A minibinder for a DUF4440 domain

How does a small helical protein hold on to a surface where oily side chains lie among polar groups? Covering the oily parts releases water, but any polar group buried along the way needs a new partner. We meet this problem on a DUF4440 domain-containing protein from Pseudomonadota. Every structure and binding outcome here is computed, and none is measured.

The target sequence is: MKDEDITAYIRELSQRKFRWKTGRNVDLVEDLFDDAMEFIHITGHESSKAEWIAEMRSGRFIYERITPKCEPTVKQVGNTAILDGRALFDVNMRGVRATFDIGYTEVYELKDGKWKLVSLKTHPY

Our starting binder, 67 residues long, is: QSPKEKAVEELAKKMKGSPSFASQVKGVLMGLPDDSLKKVYELVKDEDAISPLEVLKLVAREIGFYL

Predicted starting complex, target first:
């Protein structure tokens, strides 16, 4: 498989993840997440897959809109792909609306013929 | 100027760090219920300076969400 084909696929997969998050298709997001996936929040707090899926499924955390600010970069080495991007995240956190202009790093690994999200981190620029 | 706006402006004066990120955190403070803002204010009021990230951590704790 050519590197540019994998890069385009990972970009498209990340875009699908954003659409699933804003569309509240939590089962699709859960299927993308590796069982050992951790989300490192901007504060440095870590959520497990189970914890973060529960936040989205319950509606305690809602992605209202995600507006990309750049085309994300993707670096692929073997069965690992690292995507870096920037976006505006309009969110609702337990009824508190906020807009965050932040960077994000997504690490994907090819496992049993499927690309799974194994790490997600958000960070200030 | 409402009491909420005044409290948020007082907190904003204490936030030292990235102006862009501080502005984002100020927006979060404006969106808090009055009770939650008051609790955050009471935790910060005696600080001379605090980072926007530390303020956001206090907000996260108050609303029961990890951010």
């Amino acid at each position: 498989m050519k590197d540019e084909d994998i890069t385009a696929y990972i970009r498209e997969l990340s875009q699908r993840k954003f659409r699933w998050k804003t569309g509240r298709n939590v089962d699709l997001v859960e299927d993308l997440f590796d069982d050992a996936m951790e989300f490192i929040h901007i504060t440095g707090h870590e959520s497990s897959k189970a914890e973060w899926i529960a936040e989205m499924r319950s509606g305690r955390f809602i992605y209202e809109r995600i507006t990309p600010k750049c085309e994300p970069t993707v670096k692929q080495v073997g069965n690992t792909a690292i995507l870096d991007g920037r976006a505006l995240f309009d969110v609702n956190m337990r009824g508190v609306r906020a807009t965050f202009d932040i960077g994000y790093t997504e690490v994907y690994e090819l496992k049993d013929g499927k690309w799974k999200l194994v790490s997600l981190k958000t960070h200030p620029y | 100027q409402s009491p909420k706006e005044k409290a948020v402006e007082e907190l904003a004066k204490k936030m030292k760090g990235s102006p862009s990120f501080a502005s984002q955190v100020k927006g979060v403070l404006m969106g808090l219920p009055d009770d939650s803002l008051k609790k955050v204010y009471e935790l910060v009021k005696d600080e001379d300076a605090i980072s926007p990230l530390e303020v956001l951590k206090l907000v996260a704790r108050e609303i029961g969400f990890y951010l």

The binder approaches with its second helix, its fourth helix and its C-terminal tail. Each design makes one mutation in the parent sequence, meaning the best sequence so far, and is compared with it.

We begin with Q24T, and the predicted outcome is a loss of affinity. From the binder's second helix, glutamine lies against the target's D101 and hydrogen bonds to its backbone. Threonine rests on the target's F100 instead, apparently too short to make that bond. We keep glutamine.

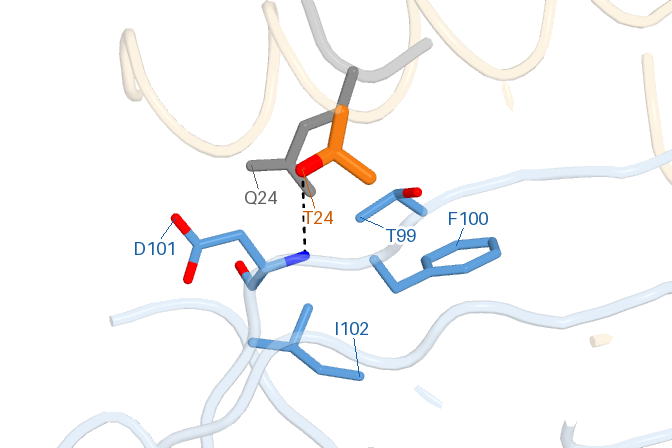
Q24T near the target's T99, F100 and D101, with the old side chain gray, the new one orange and target residues blue. Each close-up shows one of several predicted models, with close polar atoms joined by dashes; the text goes by what most predictions agree on, which may be fewer bonds.

In the same helix we make F21Y, and predicted binding is essentially unchanged. Phenylalanine only grazes the target's I42, whereas tyrosine settles against the target's P124. Meanwhile, the binder's L67 loses its backbone-to-backbone hydrogen bond with the target's T43. Gain and loss may cancel, and phenylalanine stays.

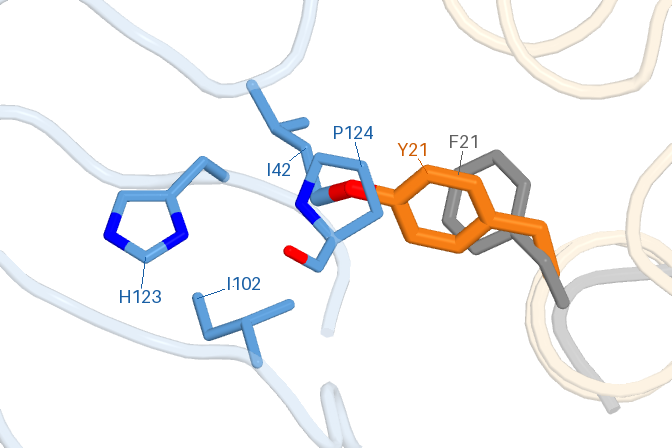
F21Y with the target's I42, H123 and P124.

The expected effect of G31I on affinity is detrimental. Glycine, also in the second helix, hardly reaches the target's V96, while isoleucine presses on both V96 and R97. Contacts shift elsewhere, with the binder's Q24, L32 and F65 each losing a packing partner. The added bulk may change how the binder sits, and we leave it out.

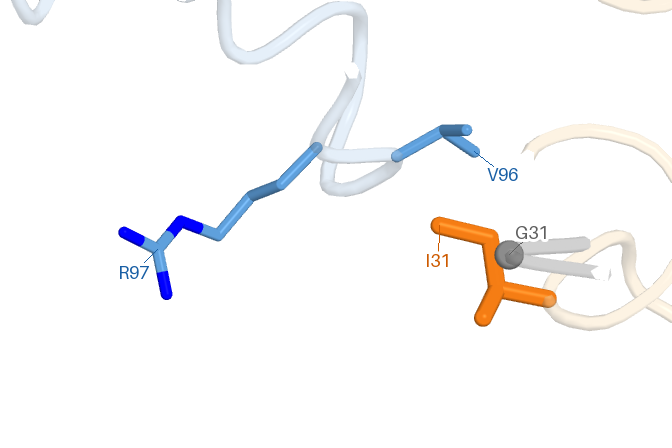
G31I beside the target's V96 and R97.

The outcome of L53M, in the fourth helix, is a predicted gain in binding. Leucine just brushes the target's I42 and T43. Methionine lies against both and reaches the target's P124 too, probably because its longer, unbranched chain can follow the surface. This design becomes the parent sequence.

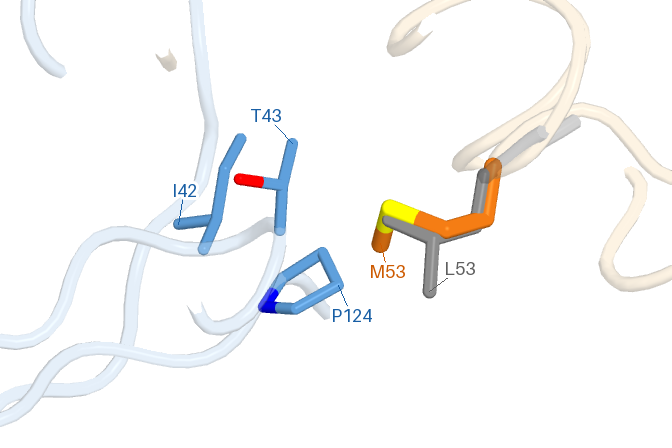
L53M among the target's I42, T43 and P124.

When we apply G31N, the hold on the target should strengthen. Where glycine offers almost nothing, asparagine hydrogen bonds to the backbone of the target's R97. Compare that with isoleucine: this spot seems to reward a polar partner for the strand more than it rewards bulk. N31 joins M53 in the parent sequence.

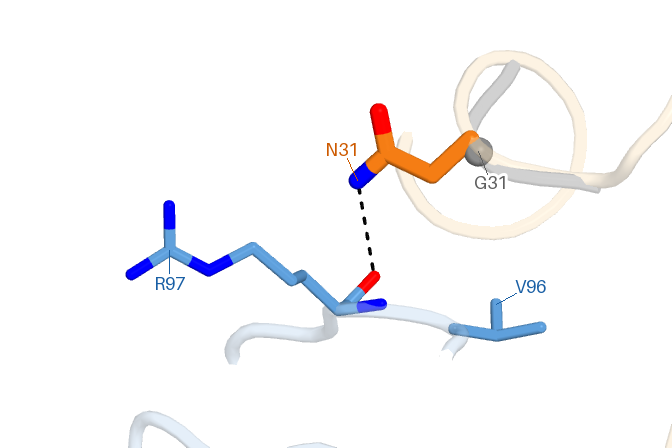
G31N next to the target's V96 and R97.

The Y66D variant's predicted binding parallels that of the parent sequence. This tail position leans on the target's H45 whether it holds a large ring or a small acid, so the ring appears dispensable. With nothing gained, we retain tyrosine.

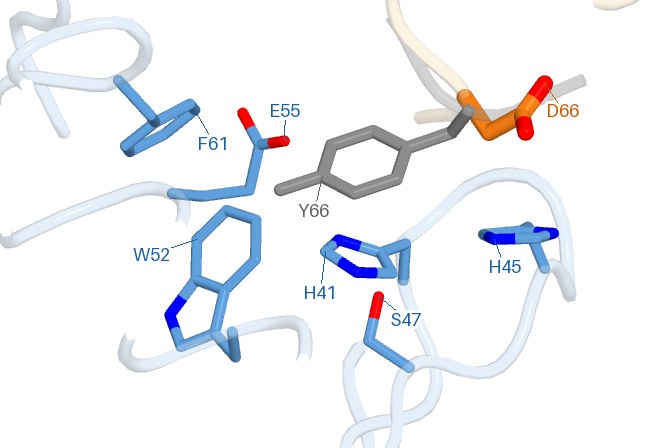
Y66D with the target's H41, H45 and W52.

For Q24R, the prediction is lower affinity. Glutamine now touches the target's F100 as well as D101, and still bonds to the D101 backbone. You might expect arginine to pair with that aspartate, but it lies along the target's T99 and F100, and the hydrogen bond disappears. The parent sequence stands.

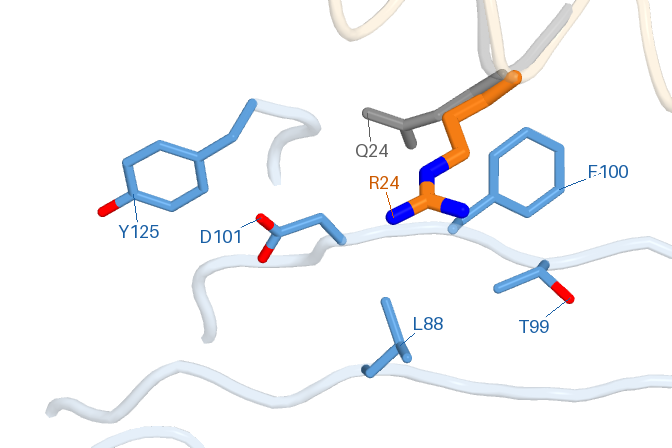
Q24R alongside the target's T99, F100 and D101.

We change the tail with F65K, and the computed outcome is a steep decline in binding. Phenylalanine nestles among the target's W52, F61, M93 and R94, a largely aromatic and oily cluster. Lysine finds no lasting contact, plausibly because its charged tip prefers water. The ring stays.

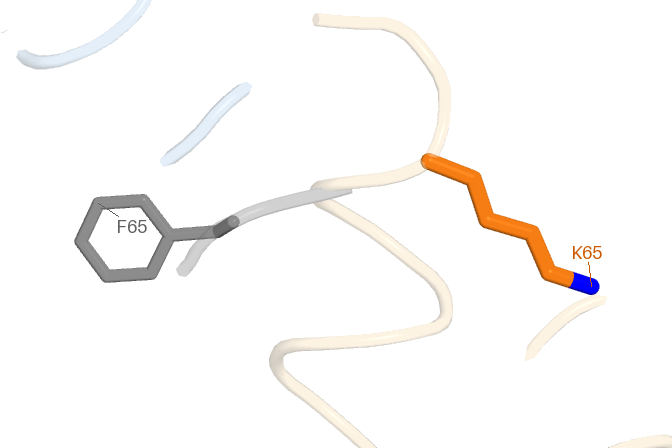
F65K, with the old binder laid onto the new pose and no target residue near enough to draw.

The modelled effect of N31I on affinity is strongly detrimental. Isoleucine covers the target's V96, R97 and A98, but gives up asparagine's hydrogen bond to the R97 backbone. The binder's Q24, I63 and F65 also lose packing contacts. Again, touching more of the target locally seems to cost the wider fit, so we keep asparagine.

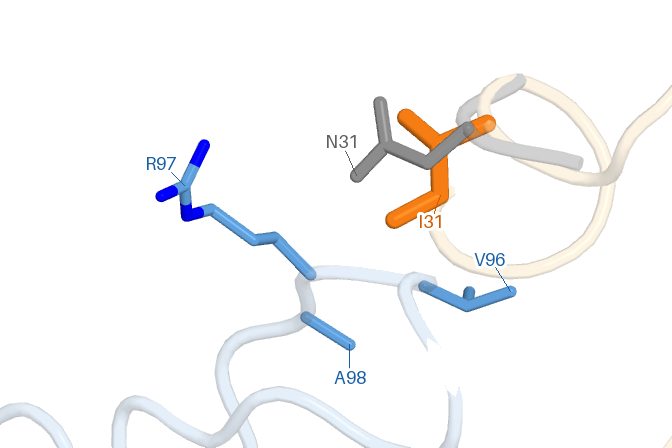
N31I against the target's V96, R97 and A98.

The outcome of L67P, at the binder's last residue, is a predicted gain in binding. In this parent sequence, leucine merely skims the target's H45. Proline sits against the target's T43, M93 and F100, and its backbone hydrogen bonds to T43. Leucine made similar contacts in the starting design, so proline's rigid ring may steady an arrangement the tail could already adopt. We carry P67 forward with N31 and M53.

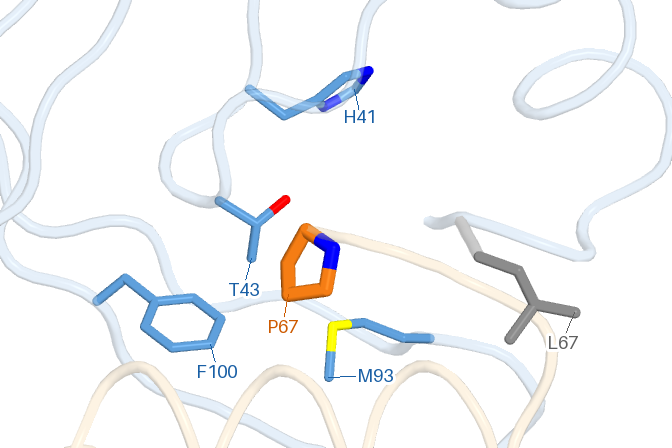
L67P near the target's T43, M93 and F100, with the old binder laid onto the new pose.

When Q24R is applied to this new parent sequence, binding should weaken sharply. Glutamine has its usual contacts with the target's F100 and D101, including the hydrogen bond. With arginine, the binder cannot be placed on the target with confidence, so we have no new contacts to interpret. We set it aside.

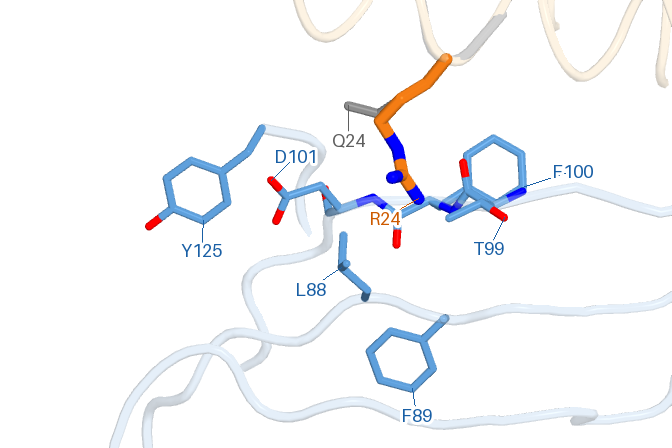
Q24R laid onto the earlier design's pose, near the target's T99, F100 and D101.

The Q24M variant is predicted to underperform the parent sequence. Methionine is close to glutamine in length and still touches the target's F100, but it lacks the amide that bonds to the D101 backbone. The binder's L56 also loses touch with F100. Reach alone seems insufficient, and glutamine remains.

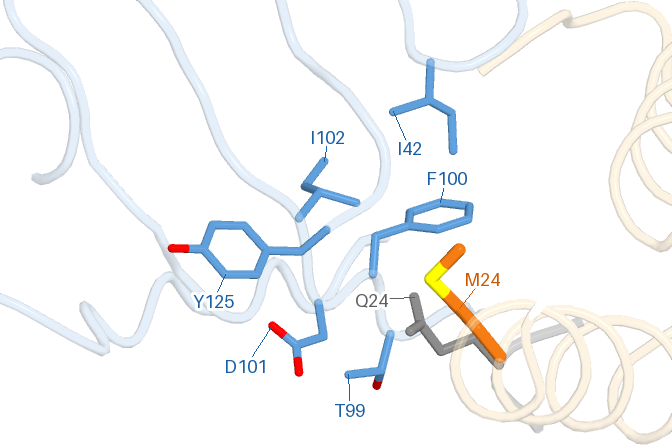
Q24M with the target's T99, F100 and D101.

For F21A, the predicted outcome is a large loss of affinity. In the current parent sequence, phenylalanine rests on the target's P124, while alanine makes only glancing contact with the target's Y125. Since tyrosine was tolerated earlier, a large ring is probably what matters. We keep F21.

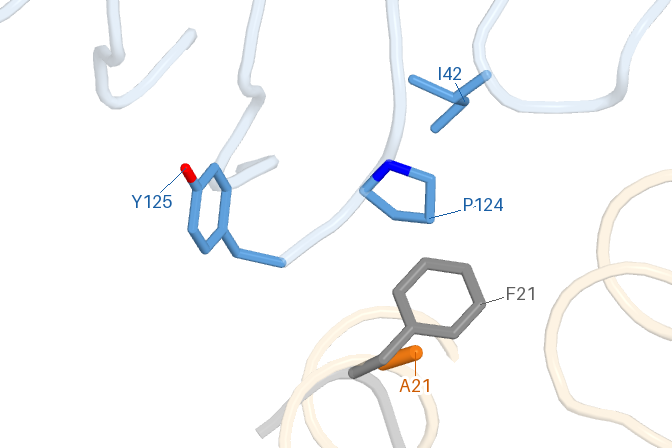
F21A near the target's I42, P124 and Y125.

We make L32V, in the loop after the second helix, and expect no real change in binding. The shorter valine nearly loses leucine's contact with the target's V96. The binder's I63 now reaches V96, which may compensate. Leucine stays in the parent sequence.

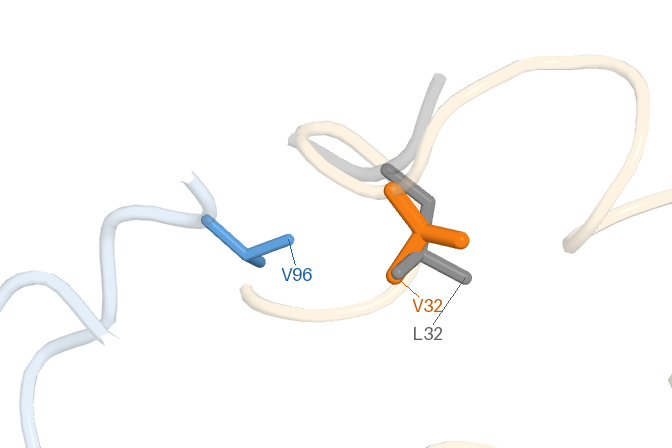
L32V beside the target's V96.

For Y66N, no effect on affinity is expected. Asparagine touches the target's H45 as tyrosine does, and as aspartate did. The position seems indifferent to ring or charge among these three, and we leave it as tyrosine.

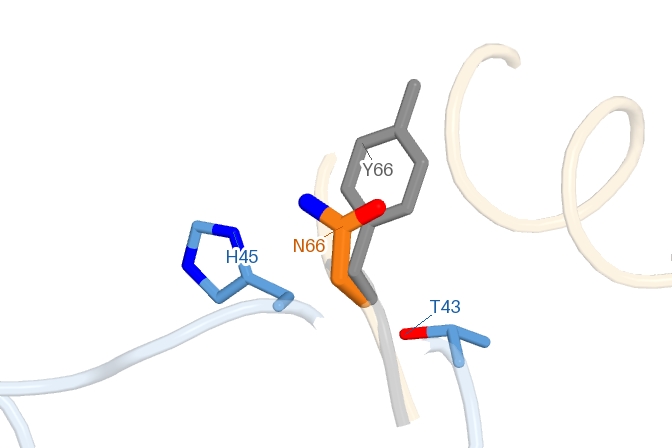
Y66N with the target's T43 and H45.

The outcome of F65K, now with P67 in place, is a predicted loss of binding. Phenylalanine contacts the target's W52, E55, F61, M93 and R94, whereas lysine only brushes E55 and R94. The binder's P67 also loses its hydrogen bonds to the target's T43, suggesting that the ring helps position the tail. We keep phenylalanine.

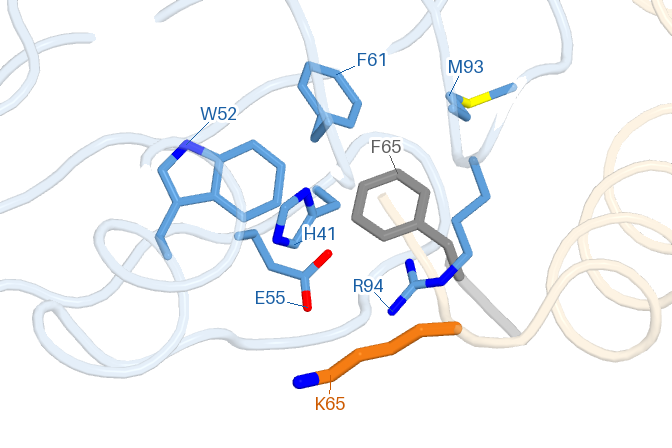
F65K with the target's W52, E55, F61, M93 and R94.

The best design overall combines L53M, G31N and L67P. It is predicted to bind far better than the starting binder, and its interface is modelled with confidence.

Its sequence is: QSPKEKAVEELAKKMKGSPSFASQVKGVLMNLPDDSLKKVYELVKDEDAISPMEVLKLVAREIGFYP

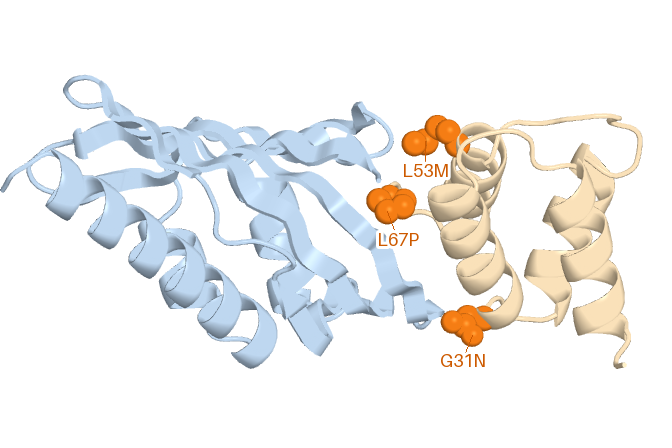
The final complex, with the target pale blue, the binder pale orange and side chains that differ from the start as orange spheres.

So what does this target want? The predictions favor amides at binder positions 24 and 31, glutamine and asparagine respectively, meeting the target's backbone at D101 and R97. They favor aromatic rings at binder position 21, against the target's P124, and at 65, among its W52, F61 and M93. Methionine at binder position 53 and proline at 67 complete the hold around the target's T43. The binder's V28, L56, K57, I63 and G64 also make contact, but remain untested.

There appears to be some freedom at binder position 66, and valine is tolerated at 32. The predictions argue against threonine, arginine or methionine at 24, isoleucine at 31, alanine at 21 and lysine at 65. In short, they favor giving the target's exposed backbone a hydrogen-bonding partner and keeping nonpolar side chains on its oily patches.